Mutating a nanobody against a Methanobacteriaceae MFS transporter

The target was an MFS transporter from Methanobacteriaceae, possibly a single domain of it.

Target sequence: MRRKKYEVTDFNTMIQIIDSSTTVRLGFNTDNIPYIVPLSFGYEVVDGTIILYVHSASEGHKVDLISKNSQIKVEFDNFIKYYSVGHNFTCSYNSLMAEGKIEAILDDDEKLKALNLLLNHCDFSKKIDSNAKCMKITNVYKITLSNLSCKVHD

Starting nanobody sequence: EVQLVESGGGLVQPGGSLRLSCAASGRGFSRYSLAWFRQAPGQEREFVAGIGSRDGTTLYADSVRGRFTNSRDNSKNTLYLQMNSLRAEDTAVYYCAAARVVTDRDLKLLRLMTYWGQGTLVTVSS

Predicted structure:
């Protein structure tokens, strides 16, 4: 049963959840069991739309899944604390779900921007340039978010 | 997570000057585009000035252009607003805000701001 009182529709709160998160969960469609992978990410907002940037090794299962269907599920959550209310045990948390369209970044300038946004979000002050080894060995993707839903339980 | 604290508000005469500061705590201050908004009594909060994270491009509401100067110092995690030639209609609570927005249009939209300060009151009165 869904509890409406924890639903949040405010963009400000949704962005705060993303900004304070260090990893994202991506859910890929398969013919059988869903494929879920946690990744580090960077992000920015462009014309009111949230864009995530992720990277991964240059091969693997997710490359095949993306070519078959670029529509994915996107999930953020953060645990805050456990607490007691009478005899009941409960917790504070927040979560955000979204749909995403994932696309490979092929342009080197765009790839460099994305990797630096990712490094910056992960609290690295150092920037990389076009000669960095990671430019050659890493796939970089952008994920355009839509249909966001958010819950905050205090 | 980022916390923003404004300071420097106060009472000033018409034609006078005032400098507001917004100190940020938390990581990654340089990643954000930054903006000043203001709210006069009974009015909606409105955009005053902004400065982008990527190229440092500054933008201003028409009502303050030429009188206000927005600047940021990433080494001190501080946003500044220099207000000159102040007028009675500049009386408002001034808020700083931060967001990872790219376009000038988005920077003017209060609903897209991620973090807000508590505000500092500026009163322009003789």
């Amino acid at each position: 049963m869904r509890r409406k009182k924890y639903e949040v529709t405010d963009f400000n709160t949704m962005i705060q959840i993303i900004d304070s998160s260090t990893t994202v969960r991506l859910g890929f469609n398969t013919d059988n069991i869903p494929y879920i992978v946690p990744l580090s990410f960077g992000y920015e907002v462009v014309d009111g739309t949230i864009i995530l940037y992720v990277h991964s090794a240059s091969e693997g299962h997710k490359v095949d899944l993306i070519s078959k269907n670029s529509q994915i599920k996107v999930e953020f959550d953060n645990f805050i604390k456990y607490y007691s209310v009478g005899h009941n045990f409960t917790c504070s948390y927040n979560s955000l779900m979204a749909e995403g369209k994932i696309e490979a970044i092929l342009d080197d300038d765009e790839k460099l921007k994305a990797l630096n946004l990712l490094l910056n979000h992960c609290d690295f002050s150092k920037k990389i340039d076009s000669n960095a080894k990671c430019m050659k060995i890493t796939n970089v993707y952008k994920i355009t978010l839509s249909n966001l839903s958010c819950k905050v339980h205090d | 997570e980022v916390q923003l604290v404004e300071s420097g508000g106060g009472l000033v005469q018409p034609g006078g000057s005032l400098r507001l500061s917004c100190a940020a705590s938390g990581r990654g201050f340089s990643r954000y585009s930054l903006a000043w908004f203001r709210q006069a009594p009974g009015q909606e909060r409105e955009f005053v000035a902004g400065i982008g994270s990527r190229d440092g491009t500054t933008l201003y509401a028409d009502s303050v252009r030429g009188r206000f100067t927005n600047s940021r110092d990433n080494s001190k995690n501080t946003l500044y607003l220099q207000m000159n030639s102040l007028r009675a209609e500049d009386t408002a609570v001034y808020y700083c805000a931060a967001a990872r927005v790219v376009t000038d249009r988005d920077l003017k939209l209060l609903r897209l701001m991620t973090y807000w300060g508590q505000g500092t009151l500026v009163t322009v009165s003789s």

All structures and binding outcomes described here were computed rather than measured.

The first variant combined R31Y in CDR1 with T103F in CDR3 (numbered sequentially along the chain), and it ranked far worse than the starting design. R31 had packed against and hydrogen-bonded to target N120 and H121, while T103 had only grazed target D47. With both replaced by aromatic residues, the nanobody could not be placed reliably on the target, and neither mutation could be blamed individually. The starting sequence remained the working design.

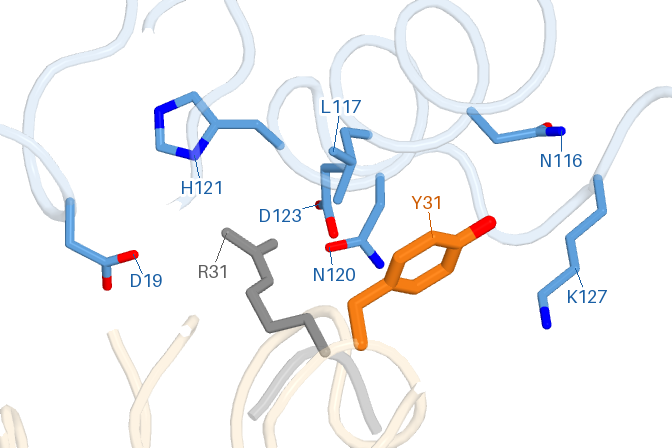
R31Y near target N120 and H121, with the old side chain in gray, the new one in orange and target residues in blue. These views use one predicted model apiece and draw its polar contacts as dashes; the text counts only contacts that most of the models share.

G28N, in CDR1, came out far behind in the prediction. G28 had made only glancing contact with target D123, and the variant had no dependable binding geometry. Replacing glycine adds a side chain and restricts the backbone, but the contacts did not explain so large a loss. The mutation was set aside.

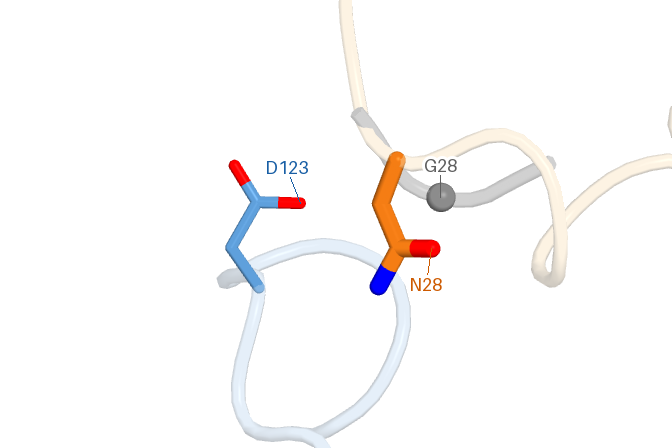
The nanobody's G28N mutation, shown with target D123.

R31Y on its own was predicted to bind more tightly. The arginine's hydrogen bonds to target N120 and H121 gave way to a tyrosine resting against target L117 and N120. A broad ring may have suited this partly nonpolar helical surface better than a flexible, charged chain, even though nanobody Y32 and Y115 lost their packing against target D19 and Q16, respectively. R31Y entered the working design. The result also implicated T103F, alone or in combination, in the first variant's setback.

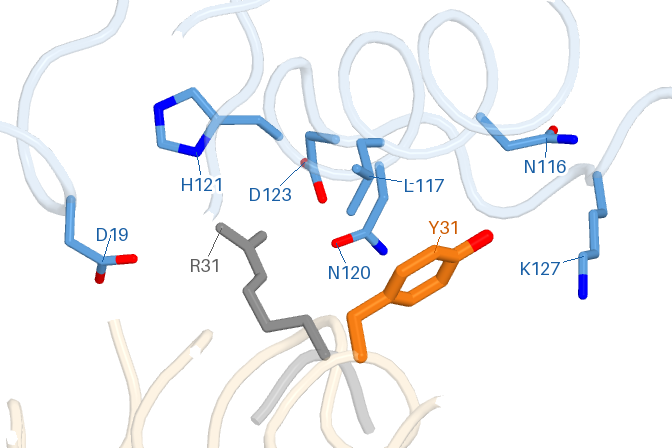
R31Y, shown with target L117, N120 and H121.

The CDR3 mutation M113L ranked worse than this new working design. Both methionine and leucine hydrogen-bonded to target N12 through their backbone, so the differences lay elsewhere. The backbone of nanobody E1 gained a hydrogen bond to target D19, but nanobody R27 lost its bond to the target H121 backbone, and the nanobody T114 backbone lost its bond to N12. The branched leucine may have altered how the loop sat. M113 was retained.

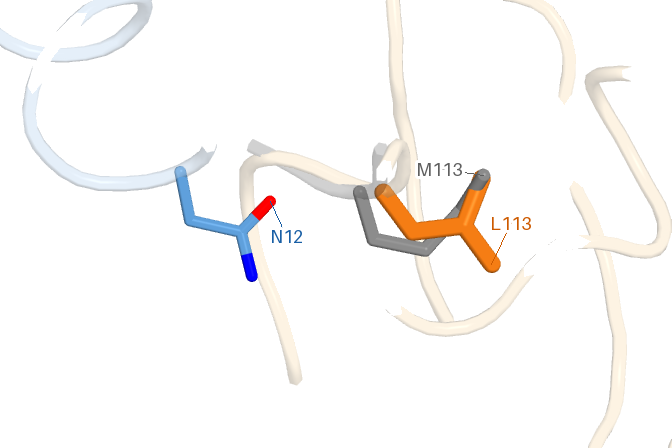
M113L, shown with target N12.

With D106I in CDR3, the nanobody was predicted to bind much more weakly. D106 had lain against target D47 and hydrogen-bonded to the backbone of target D47 and G48, despite the neighboring negative charge. Isoleucine removed that repulsion but had no side-chain oxygen to accept hydrogen bonds, and no reliable complex emerged. The aspartate's grip on this target loop seemed worth its electrostatic cost, and it stayed.

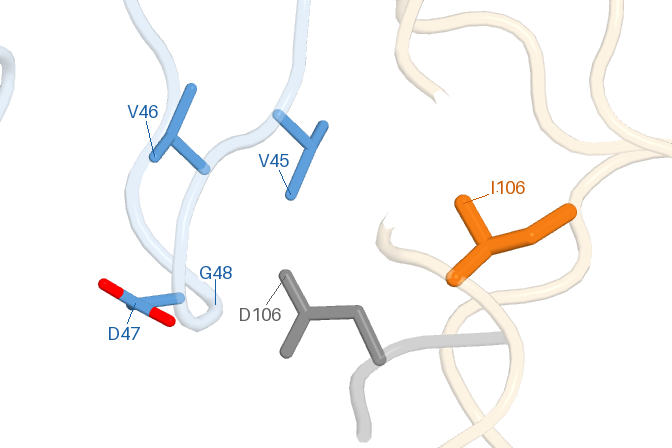
D106I laid onto the earlier design's pose, with target V45, V46, D47 and G48.

G28N was then made in the design carrying Y31, and it came out ahead in the prediction. The asparagine only brushed target N120 and S125, much as glycine had brushed N120. The clearer changes involved other CDR1 residues: R27 traded its hydrogen bond to the target H121 backbone for a salt bridge with target D19 and a bond to that residue's backbone, while Y32 regained its packing on D19. The benefit was probably indirect, through the arrangement of the loop, and it depended on context, since the same mutation had fared badly alongside R31. G28N joined the working design.

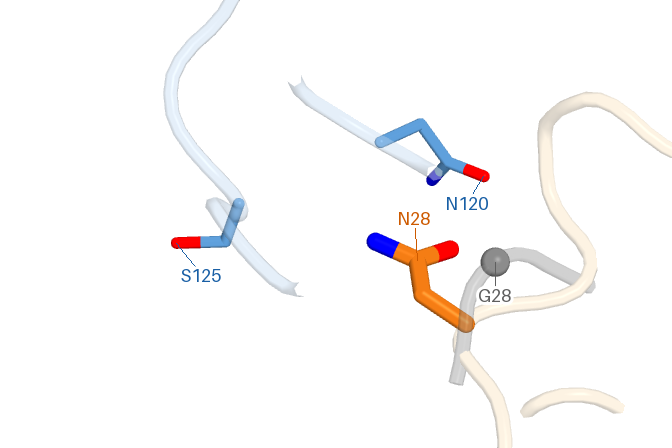
G28N, shown with target N120 and S125.

Y31F was expected to hurt binding. In the working design, Y31 lay against target N116, L117, N120 and K127. Phenylalanine kept most of this packing but no longer reached L117. Because the two side chains differ only by a hydroxyl, that group probably extended or positioned the ring usefully, although no hydrogen bond was seen for it. Y31 was kept.

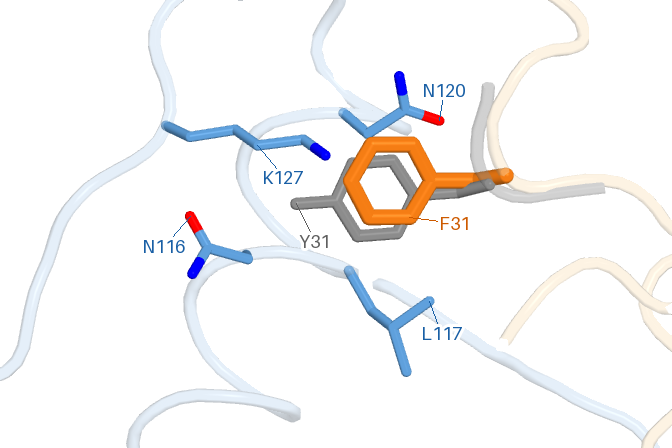
Y31F, shown with target N116, L117, N120 and K127.

Y31L, at the same position, ranked far worse. Of the target patch covered by tyrosine, leucine touched only N120. Nanobody R27 lost its salt bridge to target D19, while nanobody R100 gained one there and let go of target E44 and N120. New hydrogen bonds from nanobody N28 and R100 to the target backbone did not compensate. A shorter, branched side chain apparently could not stand in for the flat ring, and the working design was unchanged.

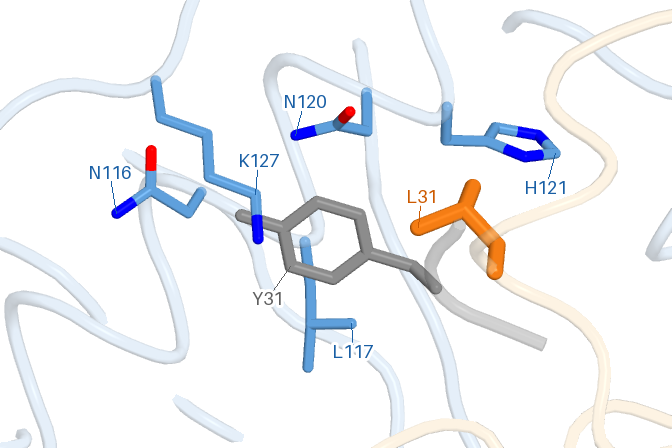
Y31L, shown with target N116, L117, N120, H121 and K127.

The next variant, D106N, fell far behind in the prediction. Where aspartate had bonded to the backbone of target D47 and G48, asparagine yielded no trustworthy placement of the nanobody. It is polar and nearly the same size, so those properties alone were not enough. A charged carboxylate is generally a stronger acceptor for backbone NH groups than an amide, which may account for the difference. D106 remained.

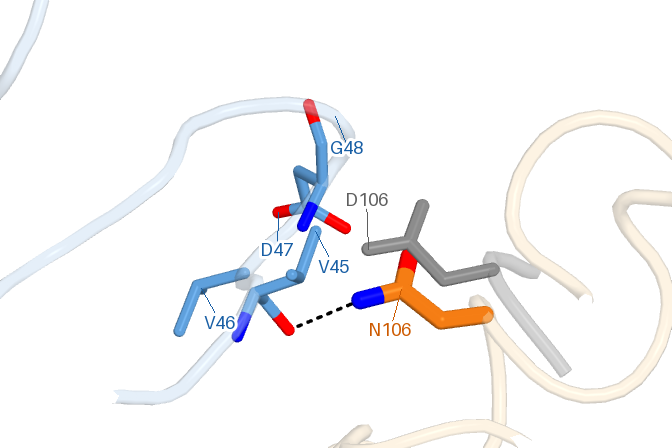
D106N, shown with target V45, V46, D47 and G48.

R100M, in CDR3, was predicted to bind far more weakly. Methionine preserved the packing on target Y43 and the main-chain hydrogen bond with target V45, but lost arginine's contact with target E44 and its hydrogen bond to target N120. The nanobody also shifted, with its Y32 no longer packing on target D19 and its T114 backbone no longer bonded to target N12. Losing a positive charge near the acidic D19 and E44 was a plausible cause. The mutation was not carried forward.

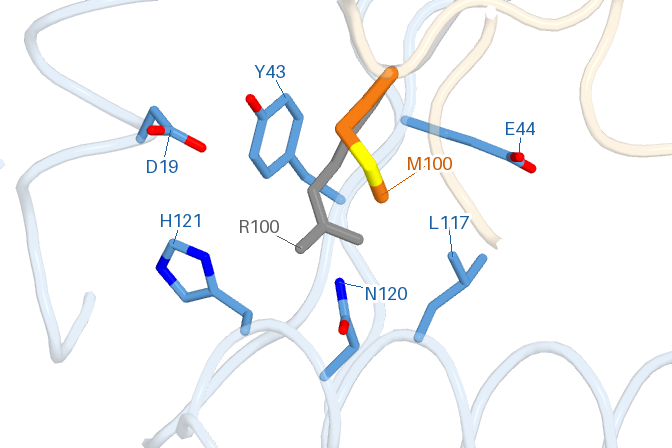
R100M, shown with target D19, Y43, E44 and N120.

Y32V, in CDR1, ranked much worse than the working design. Y32 had both packed against target D19 and hydrogen-bonded to it, whereas valine made no lasting contact with the target. Nanobody R27 picked up a hydrogen bond to target H121, and nanobody T114 lost its backbone bond to target N12. Valine presumably lacked both the reach and the hydroxyl needed to engage D19, so Y32 was retained.

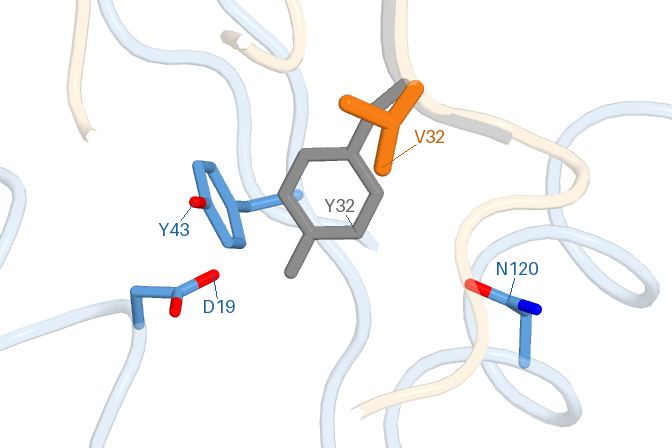
Y32V, shown with target D19, Y43 and N120.

D106E was expected to hurt binding greatly. Glutamate kept the hydrogen bonds to the backbone of target D47 and G48, stayed near the charge of D47 and added packing on target V46. The only contact lost was between the nanobody T114 backbone and target N12, which hardly explained the size of the drop. Perhaps fitting an extra methylene into the same space strained CDR3. The working design kept its aspartate.

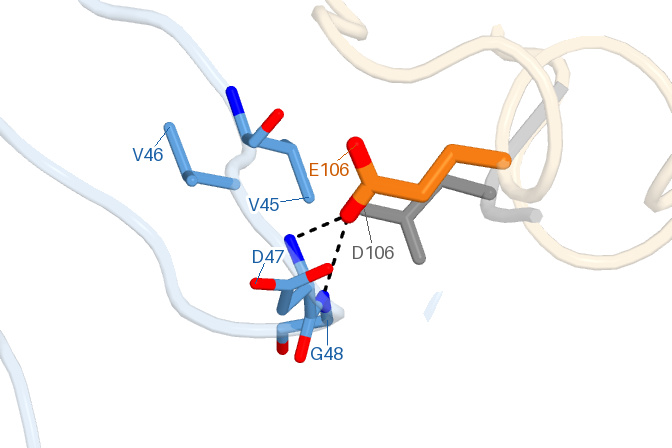
D106E, shown with target V46, D47 and G48.

The CDR3 variant V102L came out far behind in the prediction. V102 had sat against target E44 and V46 while its backbone paired with that of target V45, in the manner of neighboring beta strands. With leucine, no convincing complex formed. Valine is compact and favors an extended backbone, so the longer leucine may have crowded the site or weakened the pairing. V102 stayed.

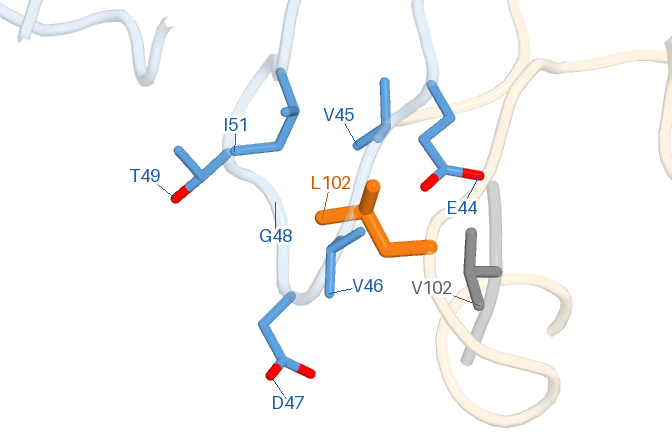
V102L laid onto the earlier design's pose, with target E44, V45 and V46.

R100I ranked far worse. The arginine had contacted target Y43, E44 and N120 and paired its backbone with target V45, but the isoleucine variant was placed too uncertainly for its contacts to be read. Like methionine, isoleucine removed the positive charge, and it also put bulk close to the main chain. Either could have contributed, and the mutation was dropped.

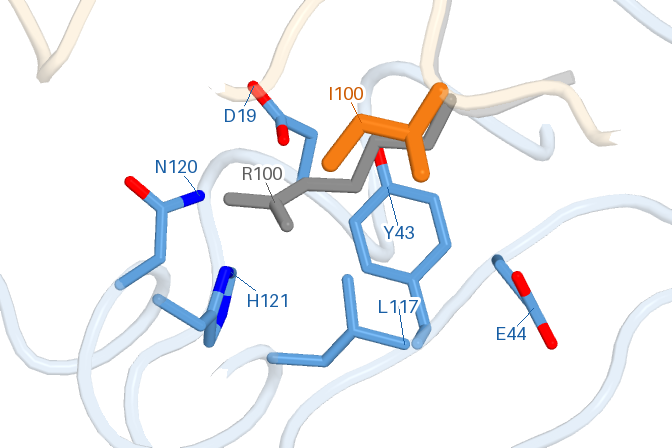
R100I, shown with target D19, Y43, E44 and N120.

R100K and R111S were made together in CDR3, and the variant was predicted to bind more tightly. K100 kept the packing on target Y43 and the backbone pairing with target V45 while giving up target E44 and N120. S111, like the arginine before it, only skimmed target F11 and N12. Lysine thus made the same contacts as methionine had, which hinted that positive charge mattered more at position 100 than arginine's additional interactions. The contacts did not explain the gain, however, and neither mutation was tested alone. Both entered the working design.

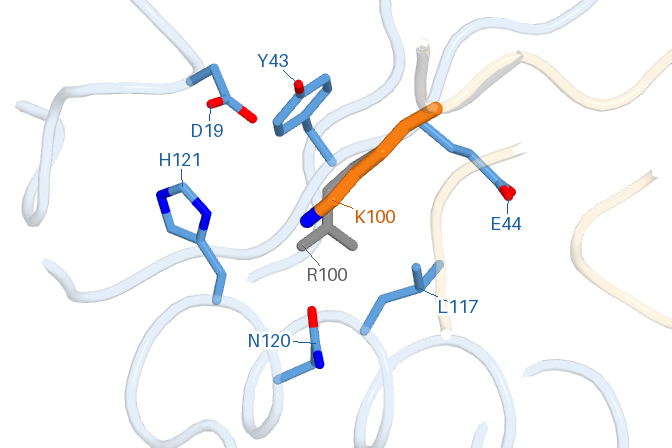
R100K, shown with target D19, Y43, E44 and N120.

Pairing S30D in CDR1 with M113L in CDR3 left the nanobody far behind in the prediction. S30 had lightly touched target N120, and the M113 backbone had hydrogen-bonded to target N12. The double variant had no well-defined position on the target. The added negative charge, the leucine or both could have been responsible, and neither was kept.

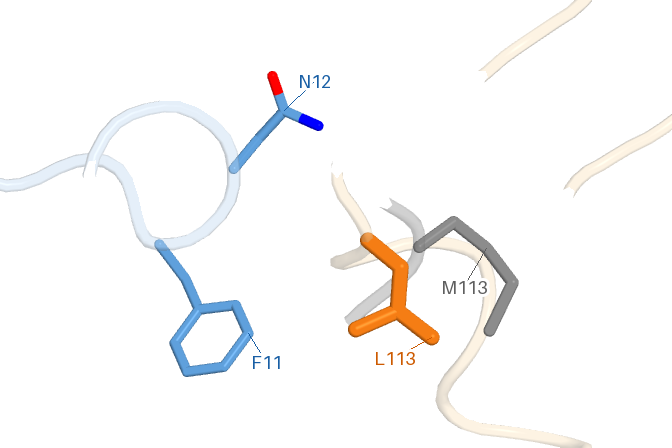
M113L laid onto the earlier design's pose, with target F11 and N12.

M113L alone, made in the same working design, was predicted to bind much more weakly. The backbone bond to target N12 could no longer be assessed because the complex was too uncertain. Leucine was therefore sufficient for a large loss, leaving the effect of S30D unknown. Since M113 bonded to the target through its backbone, its side chain may have served to support the shape of CDR3. Methionine was retained.

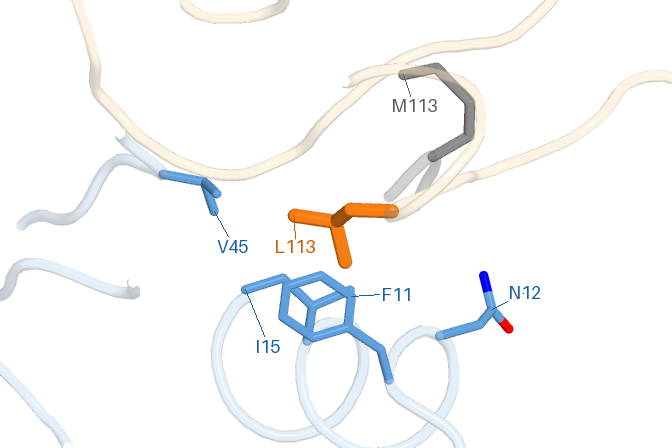
M113L laid onto the earlier design's pose, with target F11, N12, I15 and V45.

The best design overall carried G28N, R31Y, R100K and R111S. It ranked far better than the starting nanobody, and its interface was predicted with confidence.

Final nanobody sequence: EVQLVESGGGLVQPGGSLRLSCAASGRNFSYYSLAWFRQAPGQEREFVAGIGSRDGTTLYADSVRGRFTNSRDNSKNTLYLQMNSLRAEDTAVYYCAAAKVVTDRDLKLLSLMTYWGQGTLVTVSS

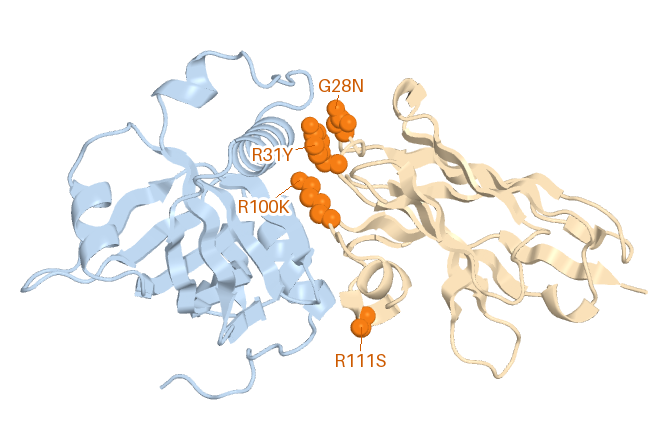
The whole final complex, with the target in pale blue, the nanobody in pale orange and side chains that differ from the start as orange spheres.

Taken together, the predictions favored a binder whose CDR3 ran along the target strand from Y43 to V46, with nanobody positions 100 and 102 pairing with the V45 backbone and V101 packing alongside. Position 100 did best with a long, positively charged side chain, either arginine or lysine (the latter tested only with S111), and position 102 with a compact valine. At the adjoining target loop, D47 and G48, they favored aspartate at nanobody position 106 over a nonpolar, a neutral polar or a longer acidic replacement.

Against the target helices, the predictions favored tyrosines in CDR1: Y31 to cover target N116, L117, N120 and K127, and Y32 to engage target D19, which nanobody R27 and Y115 also contacted. Asparagine at position 28 was favored only once Y31 was present. Nanobody residues 112 to 115 lay along target F11, N12, I15, Q16 and D19, with methionine preferred to leucine at 113. Nanobody R54 formed a salt bridge with target E44, although it, like R27, V101, L112, T114 and Y115, was never varied.

The predictions argued against small aliphatic replacements for the CDR1 tyrosines, nonpolar residues at position 100 and, less directly, phenylalanine at 103. They also disfavored the seemingly conservative V102L, D106E and M113L, suggesting that this target called for a particular side-chain length and shape in CDR3 as well as suitable chemistry.